Shaping an antibody interface against an Lrp/AsnC family transcriptional regulator

The site on this Lrp/AsnC family transcriptional regulator, from the TACK group, posed a problem of mixed charge. Lysines and arginines lay among acidic residues on a surface built from helices, strands and loops, so a charged group that complemented one side chain could repel its neighbour. Between them lay exposed backbone and a scattering of hydrophobic groups.

The target sequence was: MYALTVKAYVLIQVTPGKTDEILEQLVKIQGVKQASPVTGRYDIIAYVEAESIADLGRIVTRSIRAISGVLSTETAVVISS

The starting antibody Fv had the sequence: VH: EVQLEQSGAELMKPGASVKISCKATGYSITDANMEWIKQRPGHSLEWIGEIDPGIDYTYYNEKVKGKVTFTADASSNTAYMQLSSLTSEDSAVYYCARGGLHFQYWGQGTTLTVSS VL: DIELTQSPATLSVTPGDSVSLSCRASQSIDLELHWYQQKSHESPRLLIKYDSELASGIPSRFSGSGSGTDFTLSINSVETEDFGVYFCQQSMYRPATFGGGTKLDIK

Backbone model:
């Protein structure tokens, strides 16, 4: 009926040394509610909300991946119960 | 159907505080952001910020930092915006809107007049 | 902040005319541009989302086009209920920003 918010974690790899700079840009993107530096194979995890899967795809491809220094992204859509 | 009903017009003196309410029906306010938008007479729309009551998230436009506080009450399905230290620059119509990247559902607007 | 510049400020037309309204962004916002109509004493109404997608319930005489920095709202055969102010809004970066508006008046 009315839109159910789509929620996702976007796992981001970045150019070494660019983590803080990219974090600052990430939090300015509409739909990105949180971004945290992490250890492991990824450098940043962003929590993203969108109106639909299509809207989520636009945020990832056109906003997050557009940031200079973002090397890769992987999107994990939250499964709601 | 989704509806947003705002509290009525306010006439305030400079220096006071006011709290504008936005009651949602047709969905739970914990399922989407609530956006707040200002429109002064003869001016365009200005995004004030947003709240997600579901995860206790708020974001404020830097232009209103320290002026505005968002809260929400899930049990009454109502979002609130408080404006403090009112000046004539705060005289405007204030809208709530159900959030996202674009705004399909809007409240009817609350007219705030700050006499000076 | 992303600045959106709308032109013209006012457009006077006769019902039945076709018109185009311009919105220019200060930097690329890809397709993250949305259009609203606001009539006197009413809340804004979403017309177009993501440059060209018609919002629910919006007549097909409305259409959007453009990308990057230059965007156009077109109204084919303006009807009397179409008079009002039109705003563009970008959603690529916070804060969300709106253009200054184009007033569509009857000639």
């Amino acid at each position: 009926m009315y839109a159910l918010t789509v929620k996702a974690y976007v796992l981001i790899q970045v150019t070494p040394g660019k983590t803080d700079e990219i974090l600052e840009q990430l939090v300015k993107i509409q739909g990105v509610k949180q971004a945290s530096p992490v250890t492991g194979r990824y450098d940043i995890i962003a929590y993203v909300e969108a109106e639909s899967i299509a809207d989520l795809g636009r945020i990832v491809t056109r906003s997050i991946r557009a940031i200079s220094g973002v090397l890769s992204t992987e999107t994990a859509v939250v499964i709601s119960s | 159907e989704v509806q947003l009903e705002q509290s009525g017009a306010e006439l305030m003196k400079p220096g006071a505080s006011v709290k504008i309410s936005c009651k949602a029906t047709g969905y739970s306010i914990t399922d989407a952001n609530m956006e707040w938008i200002k429109q002064r007479p003869g001016h365009s729309l200005e995004w004030i910020g947003e709240i997600d009551p579901g995860i206790d998230y708020t974001y404020y436009n830097e232009k209103v930092k320290g002026k505005v506080t968002f809260t929400a009450d899930a049990s009454s399905n109502t979002a609130y915006m408080q404006l403090s230290s009112l000046t004539s620059e705060d005289s405007a119509v204030y809208y709530c809107a159900r959030g996202g990247l674009h705004f399909q559902y809007w409240g009817q607007g609350t007219t705030l007049t700050v006499s000076s | 902040d992303i600045e959106l510049t709308q032109s013209p400020a006012t457009l006077s037309v006769t019902p039945g005319d076709s018109v185009s309204l311009s919105c220019r962004a200060s930097q690329s916002i890809d397709l993250e541009l949305h259009w609203y109509q606001q009539k006197s004493h009413e809340s804004p109404r979403l017309l177009i989302k993501y440059d060209s997608e018609l919002a629910s319930g919006i007549p097909s005489r409305f259409s959007g086009s453009g990308s990057g920095t230059d965007f156009t709202l077109s109204i084919n055969s303006v009807e009397t209920e179409d008079f009002g102010v039109y705003f563009c809004q970008q959603s690529m970066y916070r804060p969300a920003t709106f253009g200054g508006g184009t007033k569509l008046d009857i000639k």

All structures and binding effects described here were predicted by computation, and none was measured. HC and LC mark the antibody's heavy and light chains, numbered sequentially along each chain rather than by an antibody convention; residues without either label belong to the target. A script chose the replacements, and each candidate was compared with the working design, the best obtained up to that point.

HC D52N, in CDR-H2, had a negative predicted effect. The aspartate had formed a salt bridge with K33, on a target strand, while lying close to the like charge of E49. Asparagine keeps the shape but removes the charge, and with it the complex could not be modelled reliably. The attraction to K33 apparently outweighed any repulsion from E49.

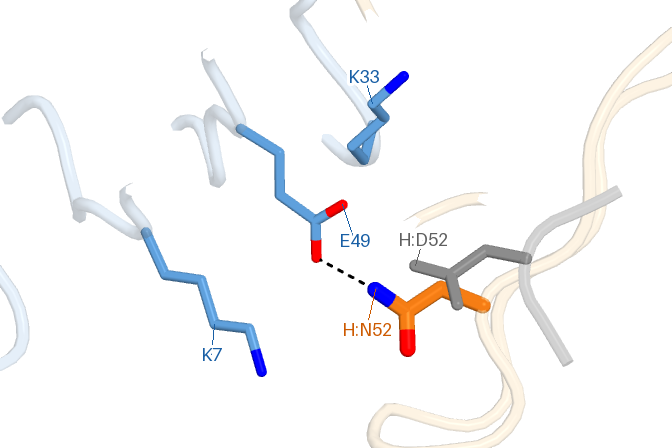
HC D52N is shown with target K7, K33 and E49, with the old side chain in gray, the new one in orange and target residues in blue. These views use one predicted model apiece and draw its polar contacts as dashes; the text goes by what most predictions agree on, which may be fewer bonds.

With HC H102T, in CDR-H3, predicted affinity was higher. The histidine had hydrogen-bonded to E51 in a target loop. Threonine also did so, but added packing and a backbone hydrogen bond to that glutamate, and the adjacent HC L101 gained a backbone bond to it too. The smaller hydroxyl-bearing side chain probably let the loop settle closer to E51. This candidate became the working design.

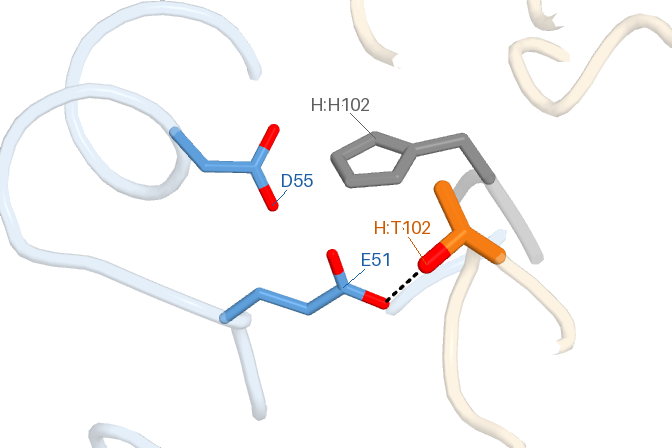
HC H102T is shown with target E51 and D55.

The candidate carrying HC D31P, in CDR-H1, was expected to be a weaker binder. The aspartate had rested against L4, whereas the proline variant had no dependable placement on the target. Proline restricts the backbone and lacks an amide hydrogen, either of which might have disturbed the loop.

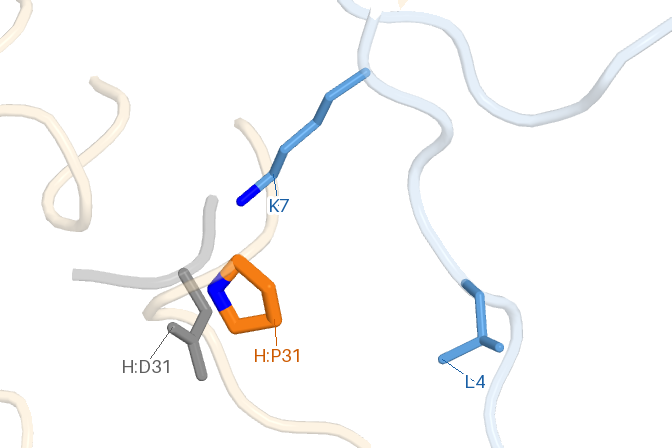
HC D31P is shown with target L4 and K7.

HC R98K, at the base of CDR-H3, left predicted affinity essentially unchanged. The arginine had lain against L4; the lysine lay against Y2, which also picked up a contact from HC V2. The target's N-terminal segment seemed to accept either long, basic side chain, and the arginine was retained.

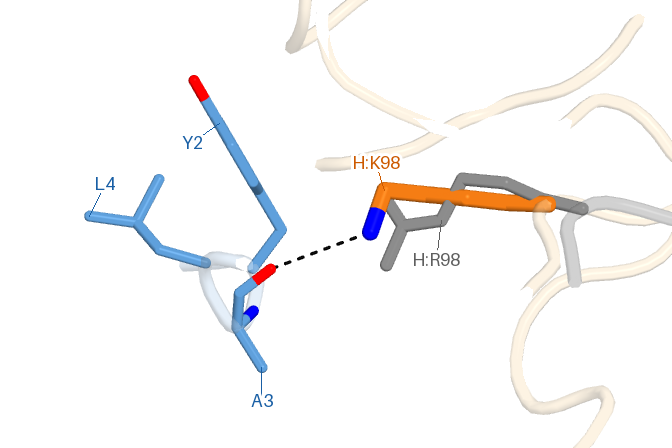
HC R98K is shown with target Y2, A3 and L4.

For HC I55R, in CDR-H2, the predicted effect was strongly negative. Isoleucine had packed against the ring of Y47, and no credible binding arrangement emerged with arginine. Exchanging a compact hydrophobic group for a long cation probably spoiled that packing and brought positive charge near K33.

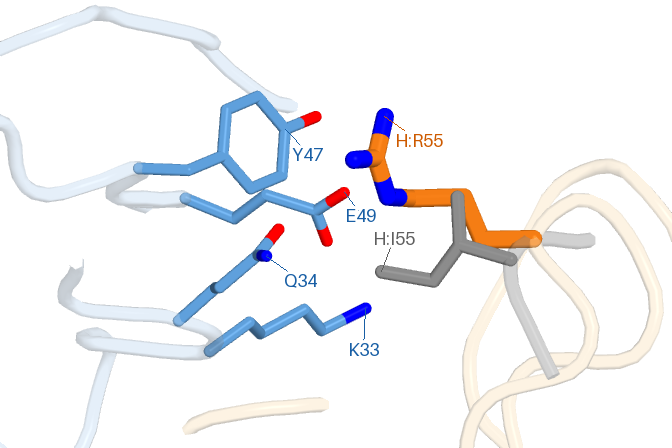
HC I55R is shown with target K33, Q34, Y47 and E49.

LC R94S, in CDR-L3, gave a much lower predicted affinity. The arginine had hydrogen-bonded to the backbone of V27, I29 and V32 and packed against Q30, while its own backbone bonded to that of K28. A guanidinium group is well suited to the carbonyls exposed where a helix runs into a loop. Serine is too short to span them, which may explain why the variant's position on the target became uncertain.

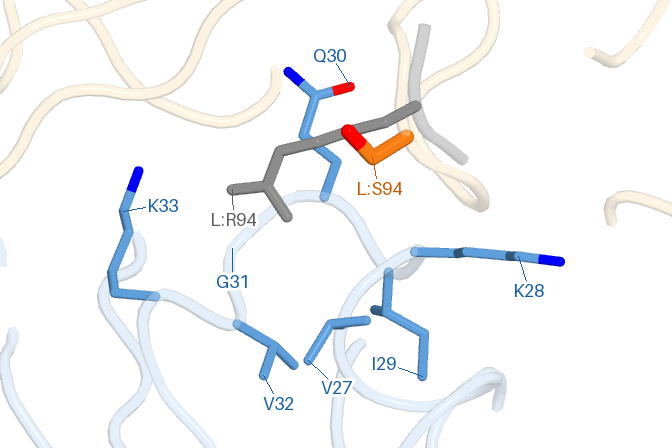
LC R94S is shown with the target stretch from V27 to K33.

HC D52G was expected to be a much weaker binder. Glycine removed the side chain that had paired with K33 beside E49, and the modelling did not settle on a trustworthy complex. Added flexibility in CDR-H2 may have contributed, but both this and the asparagine candidate pointed to a need for the carboxylate.

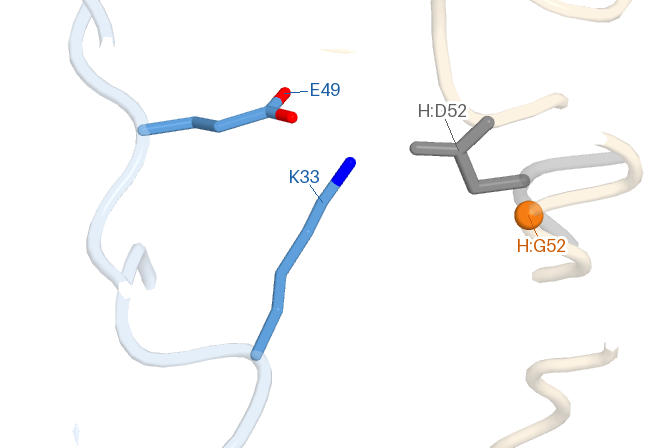
HC D52G, laid onto the earlier design's pose, is shown with target K33 and E49.

Predicted affinity was far lower with HC Y57R, also in CDR-H2. The tyrosine had packed against K33, and the arginine variant could not be placed with any assurance. An aromatic ring can lie comfortably along a lysine side chain, whereas arginine would be likely to repel it.

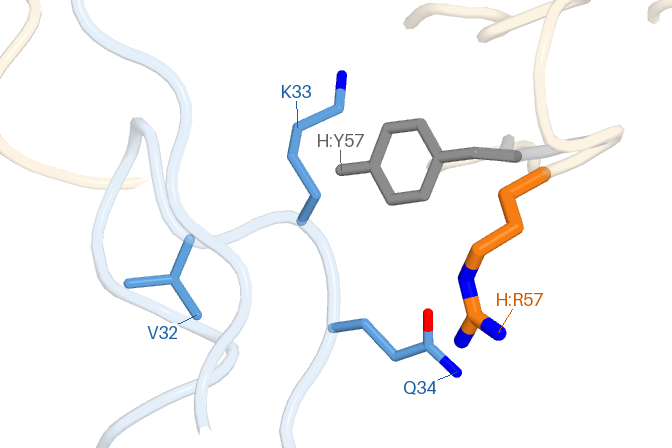
HC Y57R is shown with target V32, K33 and Q34.

The predicted effect of LC E32D, in CDR-L1, was positive. The glutamate had made a salt bridge with R58 while sitting near the like charge of D55, both on a target helix. Aspartate lost the bridge and remained near D55, so the contacts did not account for the gain. The shorter side chain may simply have fitted with less strain. It joined HC H102T in the working design.

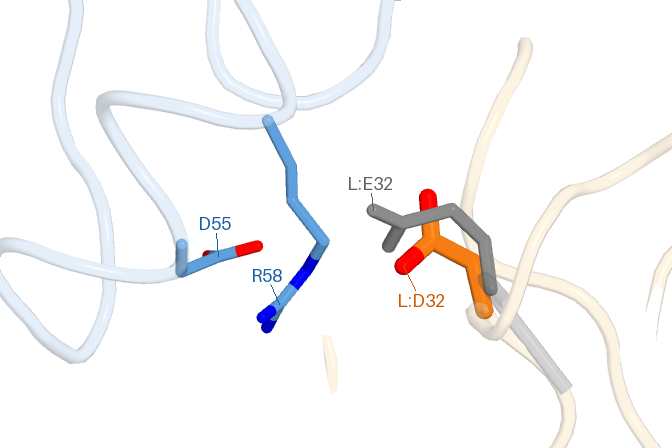
LC E32D is shown with target D55 and R58.

HC A32F, in CDR-H1, was neutral in its predicted effect. Alanine had made no persistent contact, whereas phenylalanine packed against Y2, L4 and T5, and HC Y27 and HC D31 also came to rest on Y2. Extra contact with this possibly mobile terminus seemed to be worth little, and the replacement was not kept.

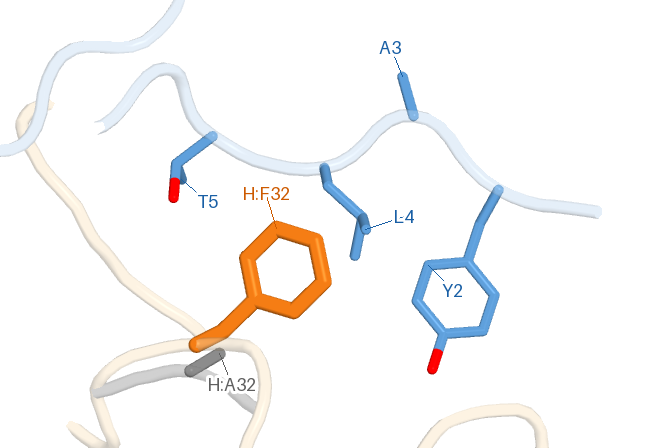
HC A32F is shown with target Y2, A3, L4 and T5.

LC A96Y, in CDR-L3, produced a candidate expected to bind more weakly. Alanine had only grazed Q30, and tyrosine packed against it. However, HC T102 lost its hydrogen bonds to E51 and LC Y50 its packing on D55, although HC L101 now leaned on E51. The large ring probably displaced its neighbours from more valuable interactions.

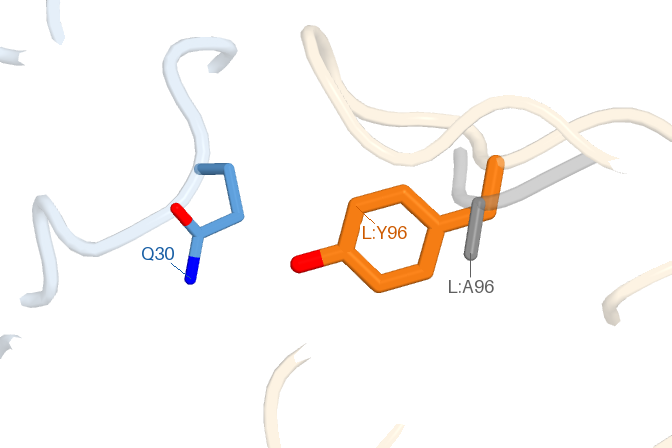
LC A96Y is shown with target Q30.

Predicted affinity was lower with LC D30A, in CDR-L1. The aspartate had packed against and ion-paired with the helical R62, which alanine scarcely reached. LC D32 took over the salt bridge, LC L31 moved against R62, and HC D31 gained a backbone bond to T5. Meanwhile E51 lost its backbone bonds with HC L101 and HC T102 and its hydrogen bond with LC Y50. The substitute bridge apparently did not repay this rearrangement.

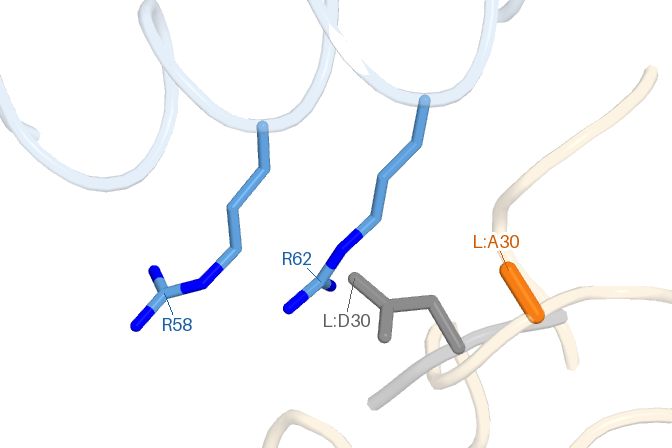
LC D30A is shown with target R58 and R62.

LC S91L, in CDR-L3, had a negative predicted effect. Serine and leucine alike made only glancing contact with Q30. HC L101 gained packing on D55, but HC T102 and LC Y50 both lost their hydrogen bonding to E51. As with LC A96Y, added bulk seemed to act indirectly, by unsettling the groups around that glutamate.

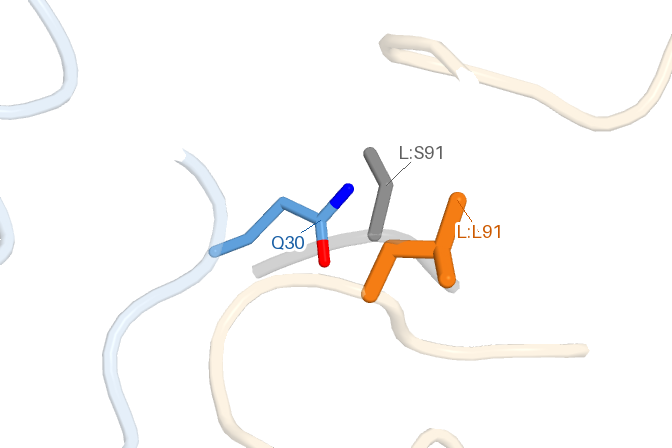
LC S91L is shown with target Q30.

A weaker binder was expected from LC Y93H, in the same loop. Tyrosine had packed on I29 and made a backbone hydrogen bond with Q30; histidine preserved only the packing. The larger ring may have held the loop in a better position for that bond.

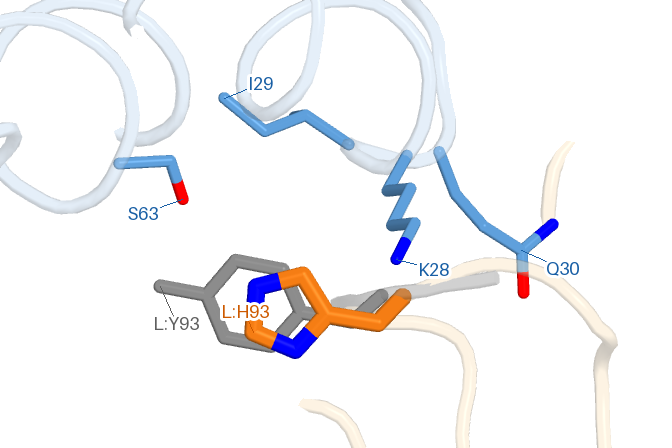
LC Y93H is shown with target K28, I29, Q30 and S63.

HC N33I, in CDR-H1, lowered predicted affinity. Asparagine had hydrogen-bonded to K33, whereas isoleucine merely packed against K33 and E49, and the antibody shifted on the target. HC D52 exchanged K33 for K7 as its salt-bridge partner, HC E50 paired with K33, and HC R98 bonded to the backbone of A3. The backbone bonds from HC L101 and HC T102 to E51 were lost. A nonpolar group seemed poorly suited to this charged spot.

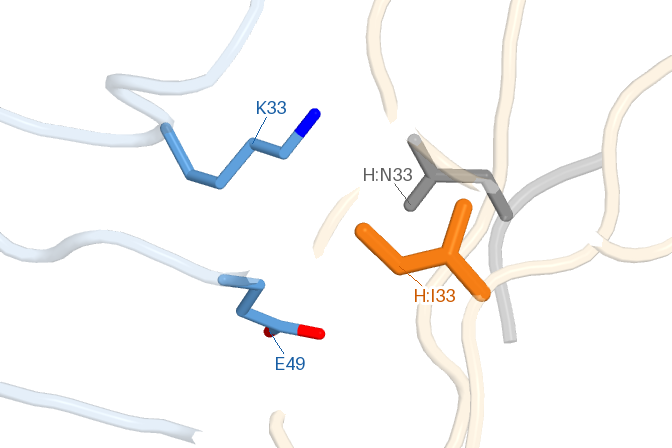
HC N33I is shown with target K33 and E49.

The candidate with HC Y105A, at the end of CDR-H3, was expected to be a stronger binder. Neither tyrosine nor alanine made lasting contact with the target, and the only gain was packing of the framework residue HC V2 against Y2. Removing the ring may have made room for the target's terminus, but the same contact had appeared with HC R98K without benefit, so the explanation remained incomplete. The replacement was carried into the working design.

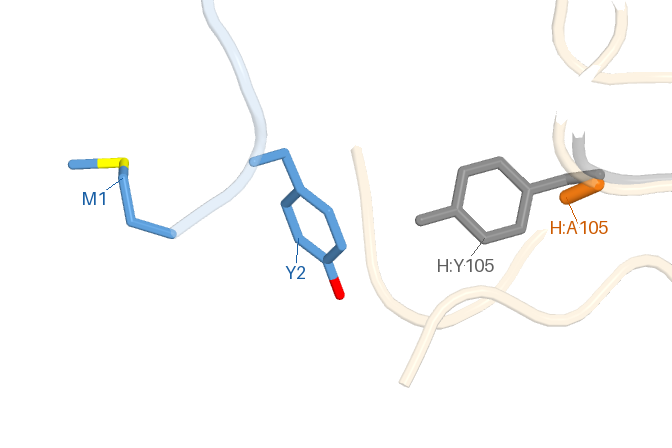
HC Y105A is shown with target M1 and Y2.

For HC N33D the predicted effect was negative. The hydrogen bond from asparagine to K33 became a salt bridge, but the new carboxylate also lay close to E49. With HC D52 already nearby, further negative charge probably cost more than it returned. Together with the isoleucine result, this suggested a position that needed polarity without charge.

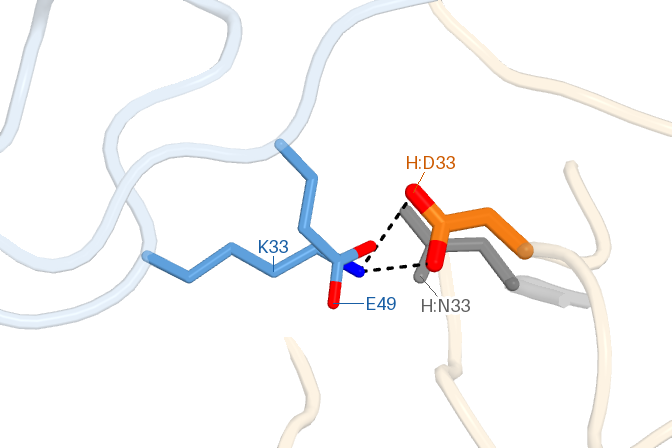
HC N33D is shown with target K33 and E49.

LC D30Y gave a lower predicted affinity. Tyrosine still packed against R62 but could not reproduce the aspartate's salt bridge. Since both a small and an aromatic side chain had fallen short, the negative charge appeared to be what mattered here.

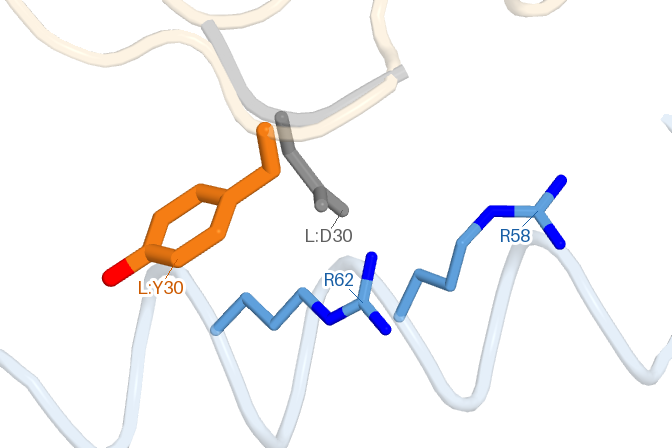
LC D30Y is shown with target R58 and R62.

The best design overall combined HC H102T, LC E32D and HC Y105A. It was expected to be a much stronger binder than the starting antibody, although its modelled interface carried only moderate confidence.

Its sequence was: VH: EVQLEQSGAELMKPGASVKISCKATGYSITDANMEWIKQRPGHSLEWIGEIDPGIDYTYYNEKVKGKVTFTADASSNTAYMQLSSLTSEDSAVYYCARGGLTFQAWGQGTTLTVSS VL: DIELTQSPATLSVTPGDSVSLSCRASQSIDLDLHWYQQKSHESPRLLIKYDSELASGIPSRFSGSGSGTDFTLSINSVETEDFGVYFCQQSMYRPATFGGGTKLDIK

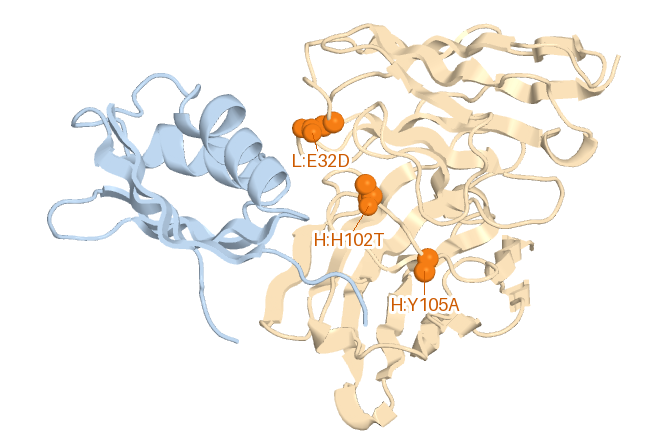
The final complex is shown with the target in pale blue, the antibody in pale orange and the side chains that differ from the start as orange spheres.

Taken together, the predictions favored an interface anchored at several chemically distinct patches. The target backbone from V27 to V32 was best served by arginine at LC 94, with tyrosine at LC 93 against I29. Around K33, E49 and Y47, they favored aspartate at HC 52, a neutral amide at HC 33, a hydrophobic side chain at HC 55 and an aromatic ring at HC 57. E51 suited a small hydrogen-bonding residue at HC 102, supported by the backbone of HC L101 and by LC Y50. The helix bearing D55 and R62 suited short acidic side chains at LC 30 and LC 32, and alanine was preferred to tyrosine at HC 105.

The predictions disfavored arginine in place of the CDR-H2 packing residues, further negative charge beside E49, proline at HC 31, and bulk at LC 91 or LC 96. Extra packing on the target's N-terminus offered no consistent advantage, and candidates that gained new contacts while giving up hydrogen bonds to E51 were all expected to be weaker binders.